# Working through antibody mutations against a head decoration protein

The surface this antibody covers, on a head decoration protein from Rhizobiaceae, consists of two short helical stretches and the loops beside them. It mixes small hydrophobic side chains with charged and polar ones. The binder is an Fv, the paired variable domains of a heavy and a light chain. Nothing here comes from experiment: every structure and every effect on binding is a computational prediction.

Target sequence: MVYTAPKLAGNFVLVEVHEILSRDEYTLKQDAAEYKVGTLVISEYATGAKTGKYVRATQTLVDAEAGADFAVVFDNVDASAADTKAAVFHQLGVVKGANLVLDASITVAETKALLAKQTIKVL

Starting binder: VH: EVQLVQSGPELKKPGASVKVSCKASGYDFEAHRINWVRQAPGQGLEWMGWIITDTGKPTYADDFKGRFVFSLDTSVSTAYLQISSLKAEDTAVYYCERRLGGSNWGQGTLVTVSS VL: DIQVTQSPSSLSASVGDRVTITCITSTDIGTFLNWYQQKPGKVPKLLISGATRLQPGVPSRFSGSGSGTDFTLTISSLQPEDVATYYCLQLNDDLRTFGQGTKVEIK

Co-folded model of the target and the binder:
């Protein structure tokens, strides 16, 4: 059986302008799978408007929700029981692309364009 | 300004090959996929597939597996569609489209296959 | 392989009429359906993403609704510049599928 050590909180952050500006608390939608540190999330829409919740970004969601906003989960979050408020990195900084946790449908190079809109550089 | 500029019209005989180019400008080429879409004269749009411009990995719709090959030259921000063993039914306008976070279309390339 | 059936194939309506176009998919695709407009002699243009989300610059007379397998594009008051062919595109998997198209004309 393979043992894998947990990832450290904020391990994807290389530069942040200021934690009060760059970080926020977002509601992550209930999911059986843990949101790991570095997970890219996207704003959820219903009936043409944001619901106020965030879900794992996928290529399909990015194409269906053009103009949606993004964030990166700051620490591991267990949302299996309910929608859960969590710390995220959402603007004004630099992240290490190799430490992002991406759905297989999105490449690290593609996140450069997605996150640039929020003044986040991906290295 | 995002632009996708495609190569000019092609007139070919059955059995020949053609290579359509799609030159991108105004954005980070490797950060956005290129879709290929076919439209036969008087007909609807057909999604042919895409190519991930970062990795060069193509995905083809079932009807376009075989004679249709997507490729890239990232040094000149250009995607290519190559069609081999051309058939009369390949006569169509071929579009490239930039996807992921937006939708920008090339002007289309008419390929005419006639004996 | 997800099939998409778009109806009607064509329609003719008067300026000011409400126009409804339907796409039905072979499997539940949630809200993962986009609508495109192609005016005569022009390239296609994205109108609506995610079944319901109107793209910037698209007039508010356009709207989308539906989820699962049944989707509708509505033009609340048809205008002369809306003469076009409209396509839905399912994007629930890597292998995308356009509907057959609906040609909209003015009487």
């Amino acid at each position: 059986m393979v043992y894998t050590a947990p990832k450290l909180a904020g391990n994807f952050v290389l530069v942040e302008v200021h934690e009060i500006l760059s970080r926020d608390e977002y509601t992550l939608k209930q999911d059986a799978a843990e949101y790991k540190v570095g997970t890219l999330v996207i704003s959820e829409y219903a009936t043409g408007a944001k619901t106020g919740k965030y879900v794992r970004a996928t290529q399909t969601l990015v194409d269906a929700e053009a103009g949606a906003d993004f964030a990166v989960v700051f620490d591991n979050v267990d949302a299996s029981a309910a929608d859960t408020k969590a710390a995220v990195f959402h603007q004004l900084g630099v992240v290490k692309g190799a430490n992002l946790v991406l759905d297989a449908s999105i490449t690290v190079a593609e996140t450069k364009a997605l996150l640039a809109k929020q003044t986040i550089k991906v290295l | 300004e995002v632009q996708l500029v495609q190569s000019g019209p092609e007139l070919k005989k059955p059995g020949a090959s053609v290579k359509v180019s799609c030159k991108a400008s105004g954005y980070d080429f490797e950060a956005h996929r290129i879709n290929w879409v076919r439209q036969a004269p008087g007909q609807g749009l057909e999604w042919m597939g895409w190519i991930i411009t970062d990795t060069g990995k193509p995905t083809y719709a079932d009807d376009f597996k075989g004679r249709f090959v997507f490729s890239l030259d990232t040094s000149v921000s250009t995607a290519y569609l190559q069609i081999s063993s051309l058939k009369a039914e390949d006569t169509a306008v071929y579009y490239c489209e930039r996807r992921l976070g937006g939708s920008n279309w090339g002007q289309g390339t008419l390929v005419t296959v006639s004996s | 392989d997800i099939q998409v059936t778009q109806s009607p194939s064509s329609l003719s309506a008067s300026v000011g009429d409400r126009v409804t176009i339907t796409c039905i998919t072979s499997t539940d695709i949630g809200t993962f359906l986009n609508w495109y407009q192609q005016k005569p002699g022009k390239v296609p243009k994205l109108l609506i993403s995610g079944a319901t989300r109107l793209q910037p610059g698209v007039p508010s007379r356009f709207s989308g609704s539906g989820s699962g397998t049944d989707f509708t594009l509505t033009i609340s008051s048809l205008q002369p510049e809306d003469v076009a062919t409209y396509y839905c595109l399912q994007l629930n998997d890597d292998l995308r599928t356009f509907g057959q198209g609906t040609k909209v004309e003015i009487k």

Binder residues carry the prefix H: (heavy) or L: (light), and target residues carry none. Numbering runs sequentially along each chain and follows no antibody scheme. Each variant is built on the best design so far, called the reference, and compared with it.

## 1. H:R33K and L:F32A

H:Arg33, in CDR-H1, forms a salt bridge with Glu110 and a hydrogen bond to the backbone of Ser105. L:Phe32, in CDR-L1, rests against Thr60, Leu61 and Ala64. This variant turns them into lysine and alanine.

Predicted binding is far weaker, so the starting design remains the reference. The complex cannot be modelled reliably, which leaves no new contacts to inspect. Lysine keeps the charge but lacks arginine's broad hydrogen-bonding group, while alanine gives up the whole aromatic ring. Either loss could be responsible.

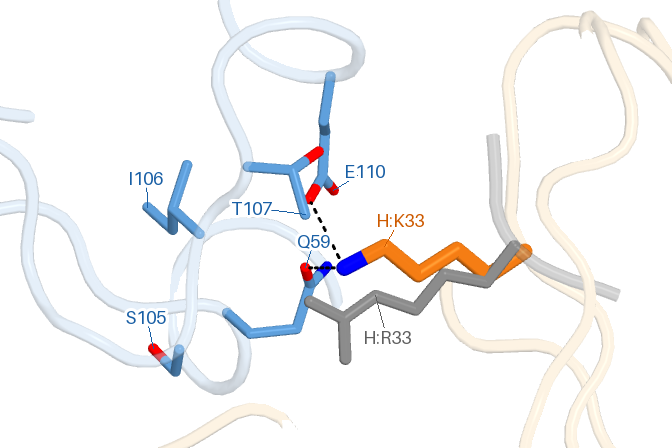
H:R33K is shown with the old side chain in gray, the new one in orange, and target residues including Ser105 and Glu110 in blue. Only one of the repeated predictions is pictured each time, with dashes for its possible hydrogen bonds; a bond that most other predictions lack is treated as absent in the text.

## 2. H:A31E

H:Ala31, in CDR-H1, only grazes Ala109, Glu110 and Ala113 on one of the target's helices. Here it becomes glutamate.

The mutation is expected to enhance affinity, and this variant becomes the reference. H:Glu31 lies against Lys112 and Ala113. Its longer side chain probably reaches surface that alanine could not. Its negative charge may also suit the neighboring lysine, although no salt bridge is modelled.

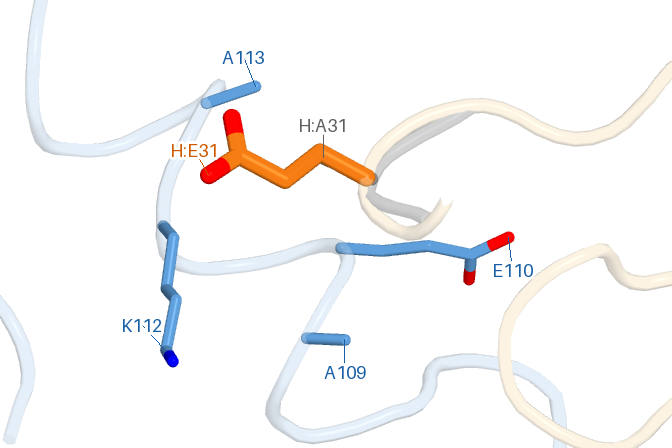
H:A31E is drawn with Ala109, Glu110, Lys112 and Ala113.

## 3. L:T31Y

L:Thr31, in CDR-L1, has no lasting contact with the target. Tyrosine puts a much larger side chain in its place.

Predicted binding is essentially unchanged, and threonine stays. L:Tyr31 leans on Glu65 and hydrogen bonds to it, while L:Thr52 loses touch with Thr47. A hydrogen bond to an exposed carboxylate often earns little, because both partners must give up bonds to water, and that may be the case here.

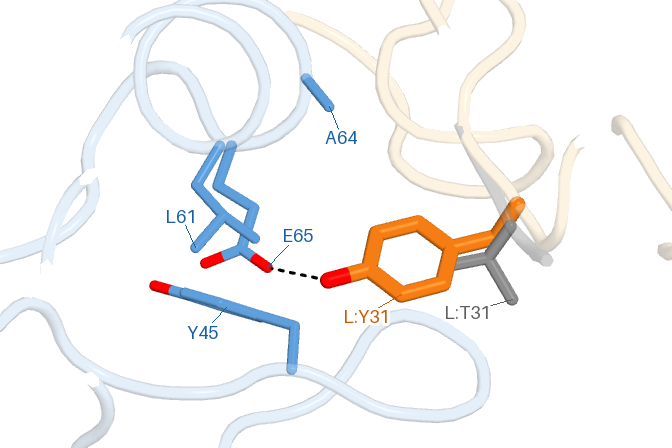
L:T31Y is shown with Tyr45, Leu61, Ala64 and Glu65.

## 4. L:L95T

L:Leu95 belongs to CDR-L3 but does not consistently touch the target. It is replaced by the smaller, more polar threonine.

The modelled interaction holds about steady, so the reference is kept. Threonine does not engage the target either, which probably explains the indifference. The contact between L:Thr52 and Thr47 disappears again, at no evident cost.

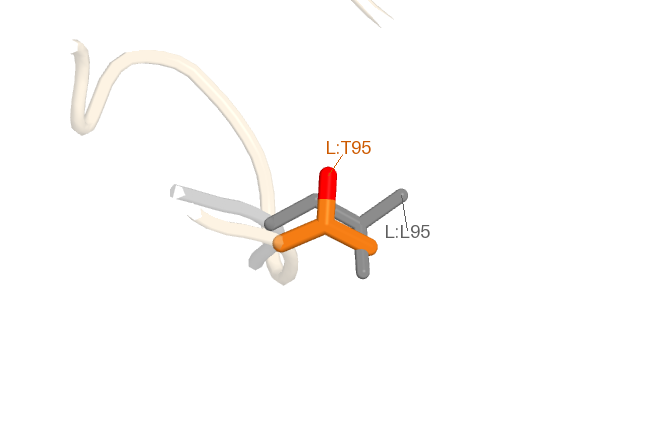
L:L95T is shown alone, as no target residue is near enough to draw.

## 5. H:L100D and L:S49D

H:Leu100, in CDR-H3, nestles against Val62 and Leu114. L:Ser49, a framework residue just before CDR-L2, hydrogen bonds to the backbone of Ala64. Both become aspartate.

Together they are expected to reduce affinity, and neither is kept. H:Asp100 makes no stable contact. L:Asp49 touches Ala64, Glu65 and Ala66, and bonds to the backbone of Ala66 instead of Ala64. Elsewhere, H:Trp50 parts from Gln59, and L:Arg53 loses its bond to Ala66.

Offering a charge to a hydrophobic patch is a plausible cause. So is placing an acid beside Glu65, and this variant cannot separate the two.

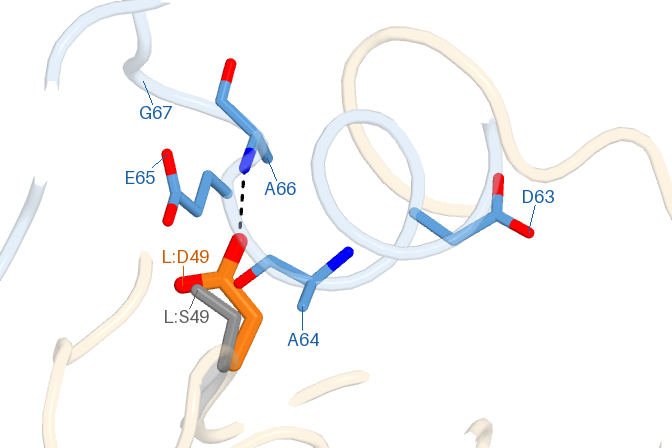
L:S49D is drawn beside the target stretch from Asp63 to Gly67.

## 6. H:R33T and L:T52P

In the current reference, H:Arg33 touches Gln59 as well as bonding to Ser105 and Glu110. L:Thr52, in CDR-L2, contacts Thr47 and hydrogen bonds to the backbone of Gly48. They become threonine and proline, respectively.

The modelled interaction gets much weaker, and the reference stands. No dependable binding arrangement emerges. Threonine is short and uncharged, so it cannot reproduce the salt bridge. Proline removes a hydroxyl and restricts the loop's backbone, so it too may contribute.

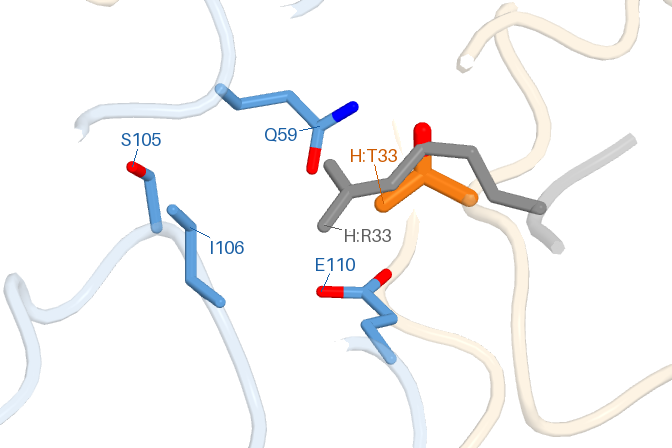
H:R33T appears with Gln59, Ser105, Ile106 and Glu110.

## 7. H:E31L and H:D54I

H:Glu31 lies against Lys112 and Ala113, and H:Asp54, in CDR-H2, against Ala109. This variant exchanges both acids for hydrophobic residues, leucine and isoleucine.

Affinity is predicted to fall sharply, so both acids stay. Yet the new side chains do reach the target: H:Leu31 meets Ala109, Lys112 and Ala113, and H:Ile54 meets Thr107 and Ala109. L:Arg53 loses its bond to Ala66.

The added packing does not explain the result. One inference is that this edge of the interface, near Lys112, prefers negative charge to hydrophobic bulk, though the share of each mutation is unknown.

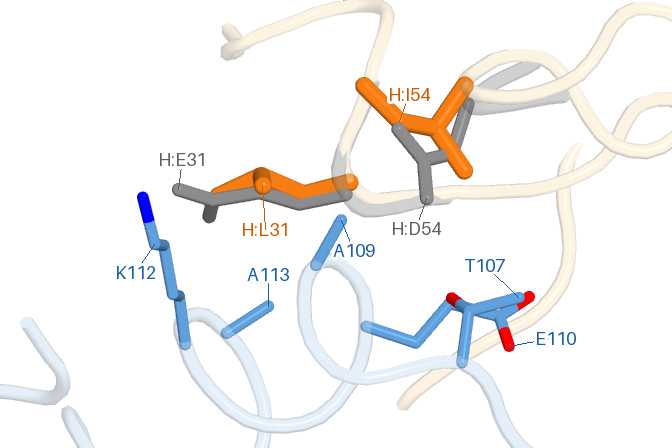
H:E31L and H:D54I are shown with Thr107, Ala109, Glu110, Lys112 and Ala113.

## 8. H:R33N

This time H:Arg33 changes alone. Asparagine replaces the side chain that reaches Gln59, Ser105 and Glu110.

Predicted binding is much weaker, and arginine is retained. The variant yields no trustworthy model of the complex. Asparagine can donate hydrogen bonds, but probably lacks the reach and charge needed here. Since changing this position alone is enough for a large loss, the partner mutations in variants 1 and 6 need not have been harmful.

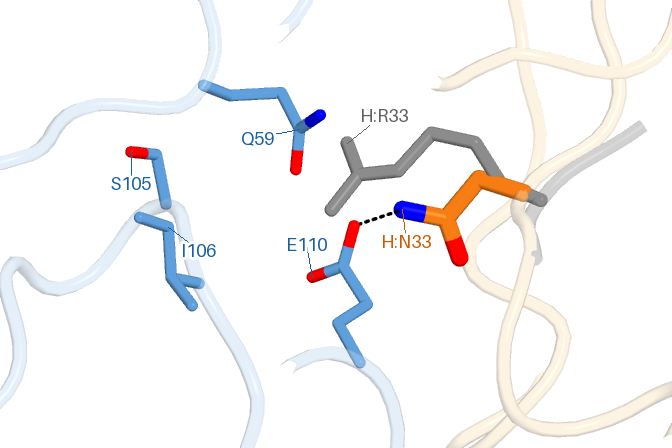
H:R33N is drawn with Gln59, Ser105, Ile106 and Glu110.

## 9. L:S49W and L:N92L

L:Ser49, which bonds to the backbone of Ala64, becomes tryptophan. L:Asn92, in CDR-L3, brushes Thr60 and becomes leucine.

The pair is expected to reduce affinity and is dropped. L:Trp49 spreads over Tyr45 and the stretch from Ala64 to Gly67, but without serine's hydrogen bond. L:Arg53 loses its salt bridge to Glu65 and its bond to Ala66, and L:Thr52 leaves Thr47. L:Leu92 still only skims Thr60.

The large ring may crowd its neighbors, although an effect of the leucine cannot be excluded.

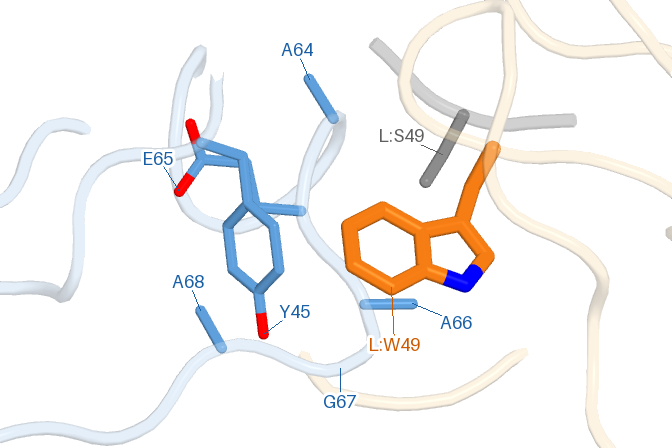
L:S49W is shown with Tyr45 and the stretch from Ala64 to Ala68.

## 10. H:R33Y

Tyrosine, a long side chain with a hydroxyl at its tip, now takes over from H:Arg33 next to Gln59, Ser105 and Glu110.

A large loss of affinity is predicted, leaving the reference as it is. Once more the binder cannot be placed on the target with any certainty. Size and a hydrogen-bond donor seem insufficient. Taken with the other substitutions here, this suggests a need for arginine's combination of length, charge and bonding geometry.

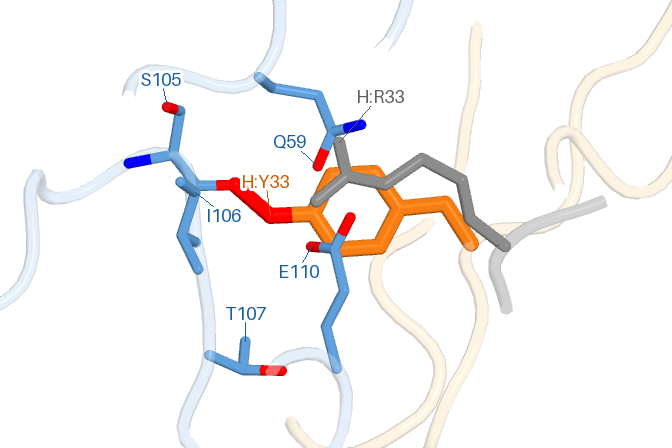
H:R33Y appears with Gln59, Ser105, Ile106, Thr107 and Glu110.

## 11. H:D54T

H:Asp54 sits against Ala109. Threonine is similar in size and also polar, but neutral and branched.

The modelled interaction gets weaker, so aspartate stays. H:Thr54 makes only glancing contact with Thr107 and Ala109. Looser packing could matter, but isoleucine packed here in variant 7, which also lost ground. Both remove the negative charge, making that a plausible shared cause, even though the aspartate has no modelled salt bridge.

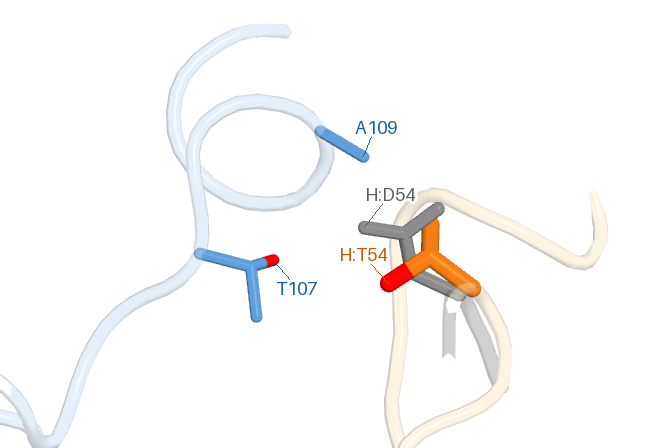
H:D54T is drawn with Thr107 and Ala109.

## 12. H:H32Y and L:R53I

H:His32, in CDR-H1, touches Ala113. L:Arg53, in CDR-L2, lies against Tyr45, Gly48 and Glu65, with hydrogen bonds to Tyr45 and the Ala66 backbone and a salt bridge to Glu65. They become tyrosine and isoleucine, respectively.

Predicted binding is stronger, and this variant becomes the reference, carrying both mutations along with H:A31E. H:Tyr32 still touches Ala113. L:Ile53 keeps the packing against Tyr45, Gly48 and Glu65 without the polar bonds, and L:Thr52 leaves Thr47. Elsewhere, H:Arg33 settles against Glu110, H:Arg99 bonds to the backbone of Asp63, and the backbone of H:Gly101 also bonds to Asp63.

The binder may therefore be better seated around Asp63, though neither mutation can be credited alone. The polar bonds of L:Arg53 appear dispensable in this combination, unlike those of H:Arg33 in the earlier variants.

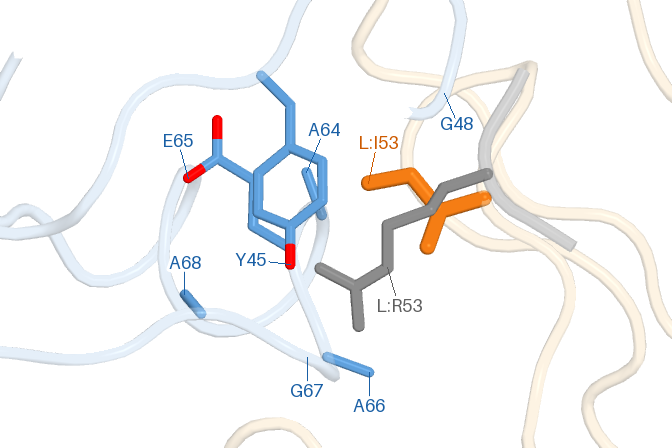
L:R53I is shown with Tyr45, Gly48 and the stretch from Ala64 to Ala68.

## 13. L:D93E

L:Asp93, in CDR-L3, is only marginally in contact with Thr60. Glutamate keeps the charge and adds a methylene group.

No appreciable change in affinity is expected, and the mutation is not adopted. L:Glu93 hydrogen bonds to Thr60 through its own backbone. The longer side chain itself seems to find nothing useful to do.

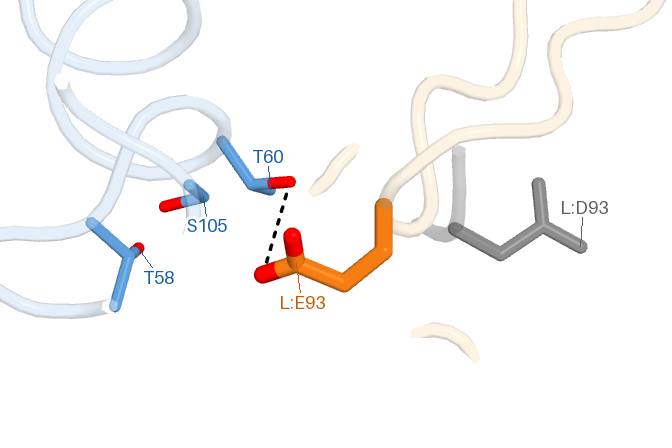
L:D93E is drawn with Thr58, Thr60 and Ser105.

## 14. L:F32L

L:Phe32 covers Thr60, Leu61 and Ala64. Leucine is also hydrophobic, but smaller and not aromatic.

Predicted binding stays about level, and the reference keeps phenylalanine. L:Leu32 holds on to Thr60 alone, so the ring's wider coverage appears to add little. Whether something as small as alanine would serve remains open, because variant 1 also changed H:Arg33.

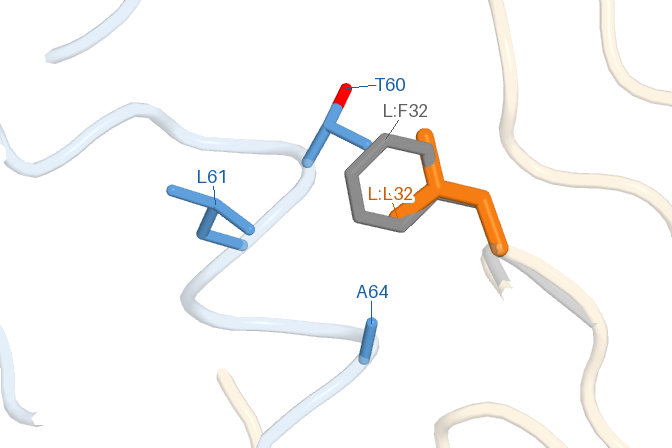
L:F32L appears with Thr60, Leu61 and Ala64.

## 15. H:D54E

H:Asp54, lying against Ala109, is lengthened to glutamate.

The modelled interaction is about as strong as before, so the reference is unchanged. H:Glu54 keeps the Ala109 contact and adds a hydrogen bond to Thr107, without clear benefit. Set beside threonine and isoleucine, this supports the inference that charge matters more here than exact length.

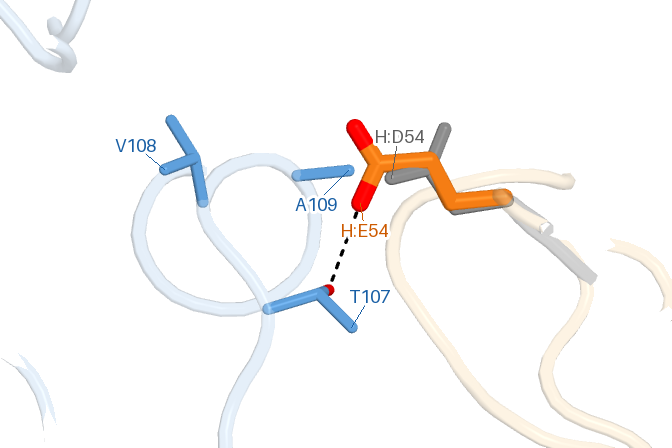
H:D54E is shown with Thr107, Val108 and Ala109.

## The resulting design

The best design overall is variant 12, which differs from the start by H:A31E, H:H32Y and L:R53I. Its interface is modelled with confidence, and it is predicted to bind more strongly than the starting design.

Final binder: VH: EVQLVQSGPELKKPGASVKVSCKASGYDFEEYRINWVRQAPGQGLEWMGWIITDTGKPTYADDFKGRFVFSLDTSVSTAYLQISSLKAEDTAVYYCERRLGGSNWGQGTLVTVSS VL: DIQVTQSPSSLSASVGDRVTITCITSTDIGTFLNWYQQKPGKVPKLLISGATILQPGVPSRFSGSGSGTDFTLTISSLQPEDVATYYCLQLNDDLRTFGQGTKVEIK

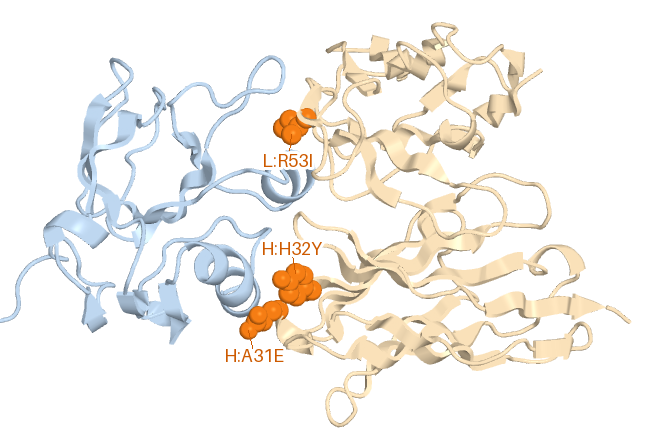
The final complex has the target in pale blue and the binder in pale orange, with side chains that differ from the start as orange spheres.

## What this target wants from a binder

Above all, the predictions favor arginine at H:33, pairing with Glu110 and bonding to the Ser105 backbone. Along the same helix they favor acids, with glutamate at H:31 beside Lys112 and either aspartate or glutamate at H:54 beside Ala109. Tyrosine at H:32 and isoleucine at L:53, which lies against Tyr45, are favored as a pair.

On the other helix, Asp63 forms a salt bridge with L:Arg96 and hydrogen bonds with H:Arg99, H:Gly101 and L:Asn34. H:Trp50 and L:Arg96 meet Gln59, while L:Gly50 and L:Leu91 bond through their backbones to Ala64 and Thr60. These binder residues were never varied, so their importance is inferred from the structure alone. Paired mutations tentatively support a hydrophobic H:Leu100 against Val62 and Leu114, and a small L:Ser49 bonding to the Ala64 backbone. L:32 accepts phenylalanine or leucine, and the changes tried at L:31, L:93 and L:95 make little difference.

The predictions argue against replacing H:Arg33 or neutralizing the heavy-chain acids and, less firmly, against charge at H:100 or an acidic or bulky residue at L:49. They also warn against judging a mutation by its new contacts, since several variants gain packing or hydrogen bonds without any gain in predicted affinity.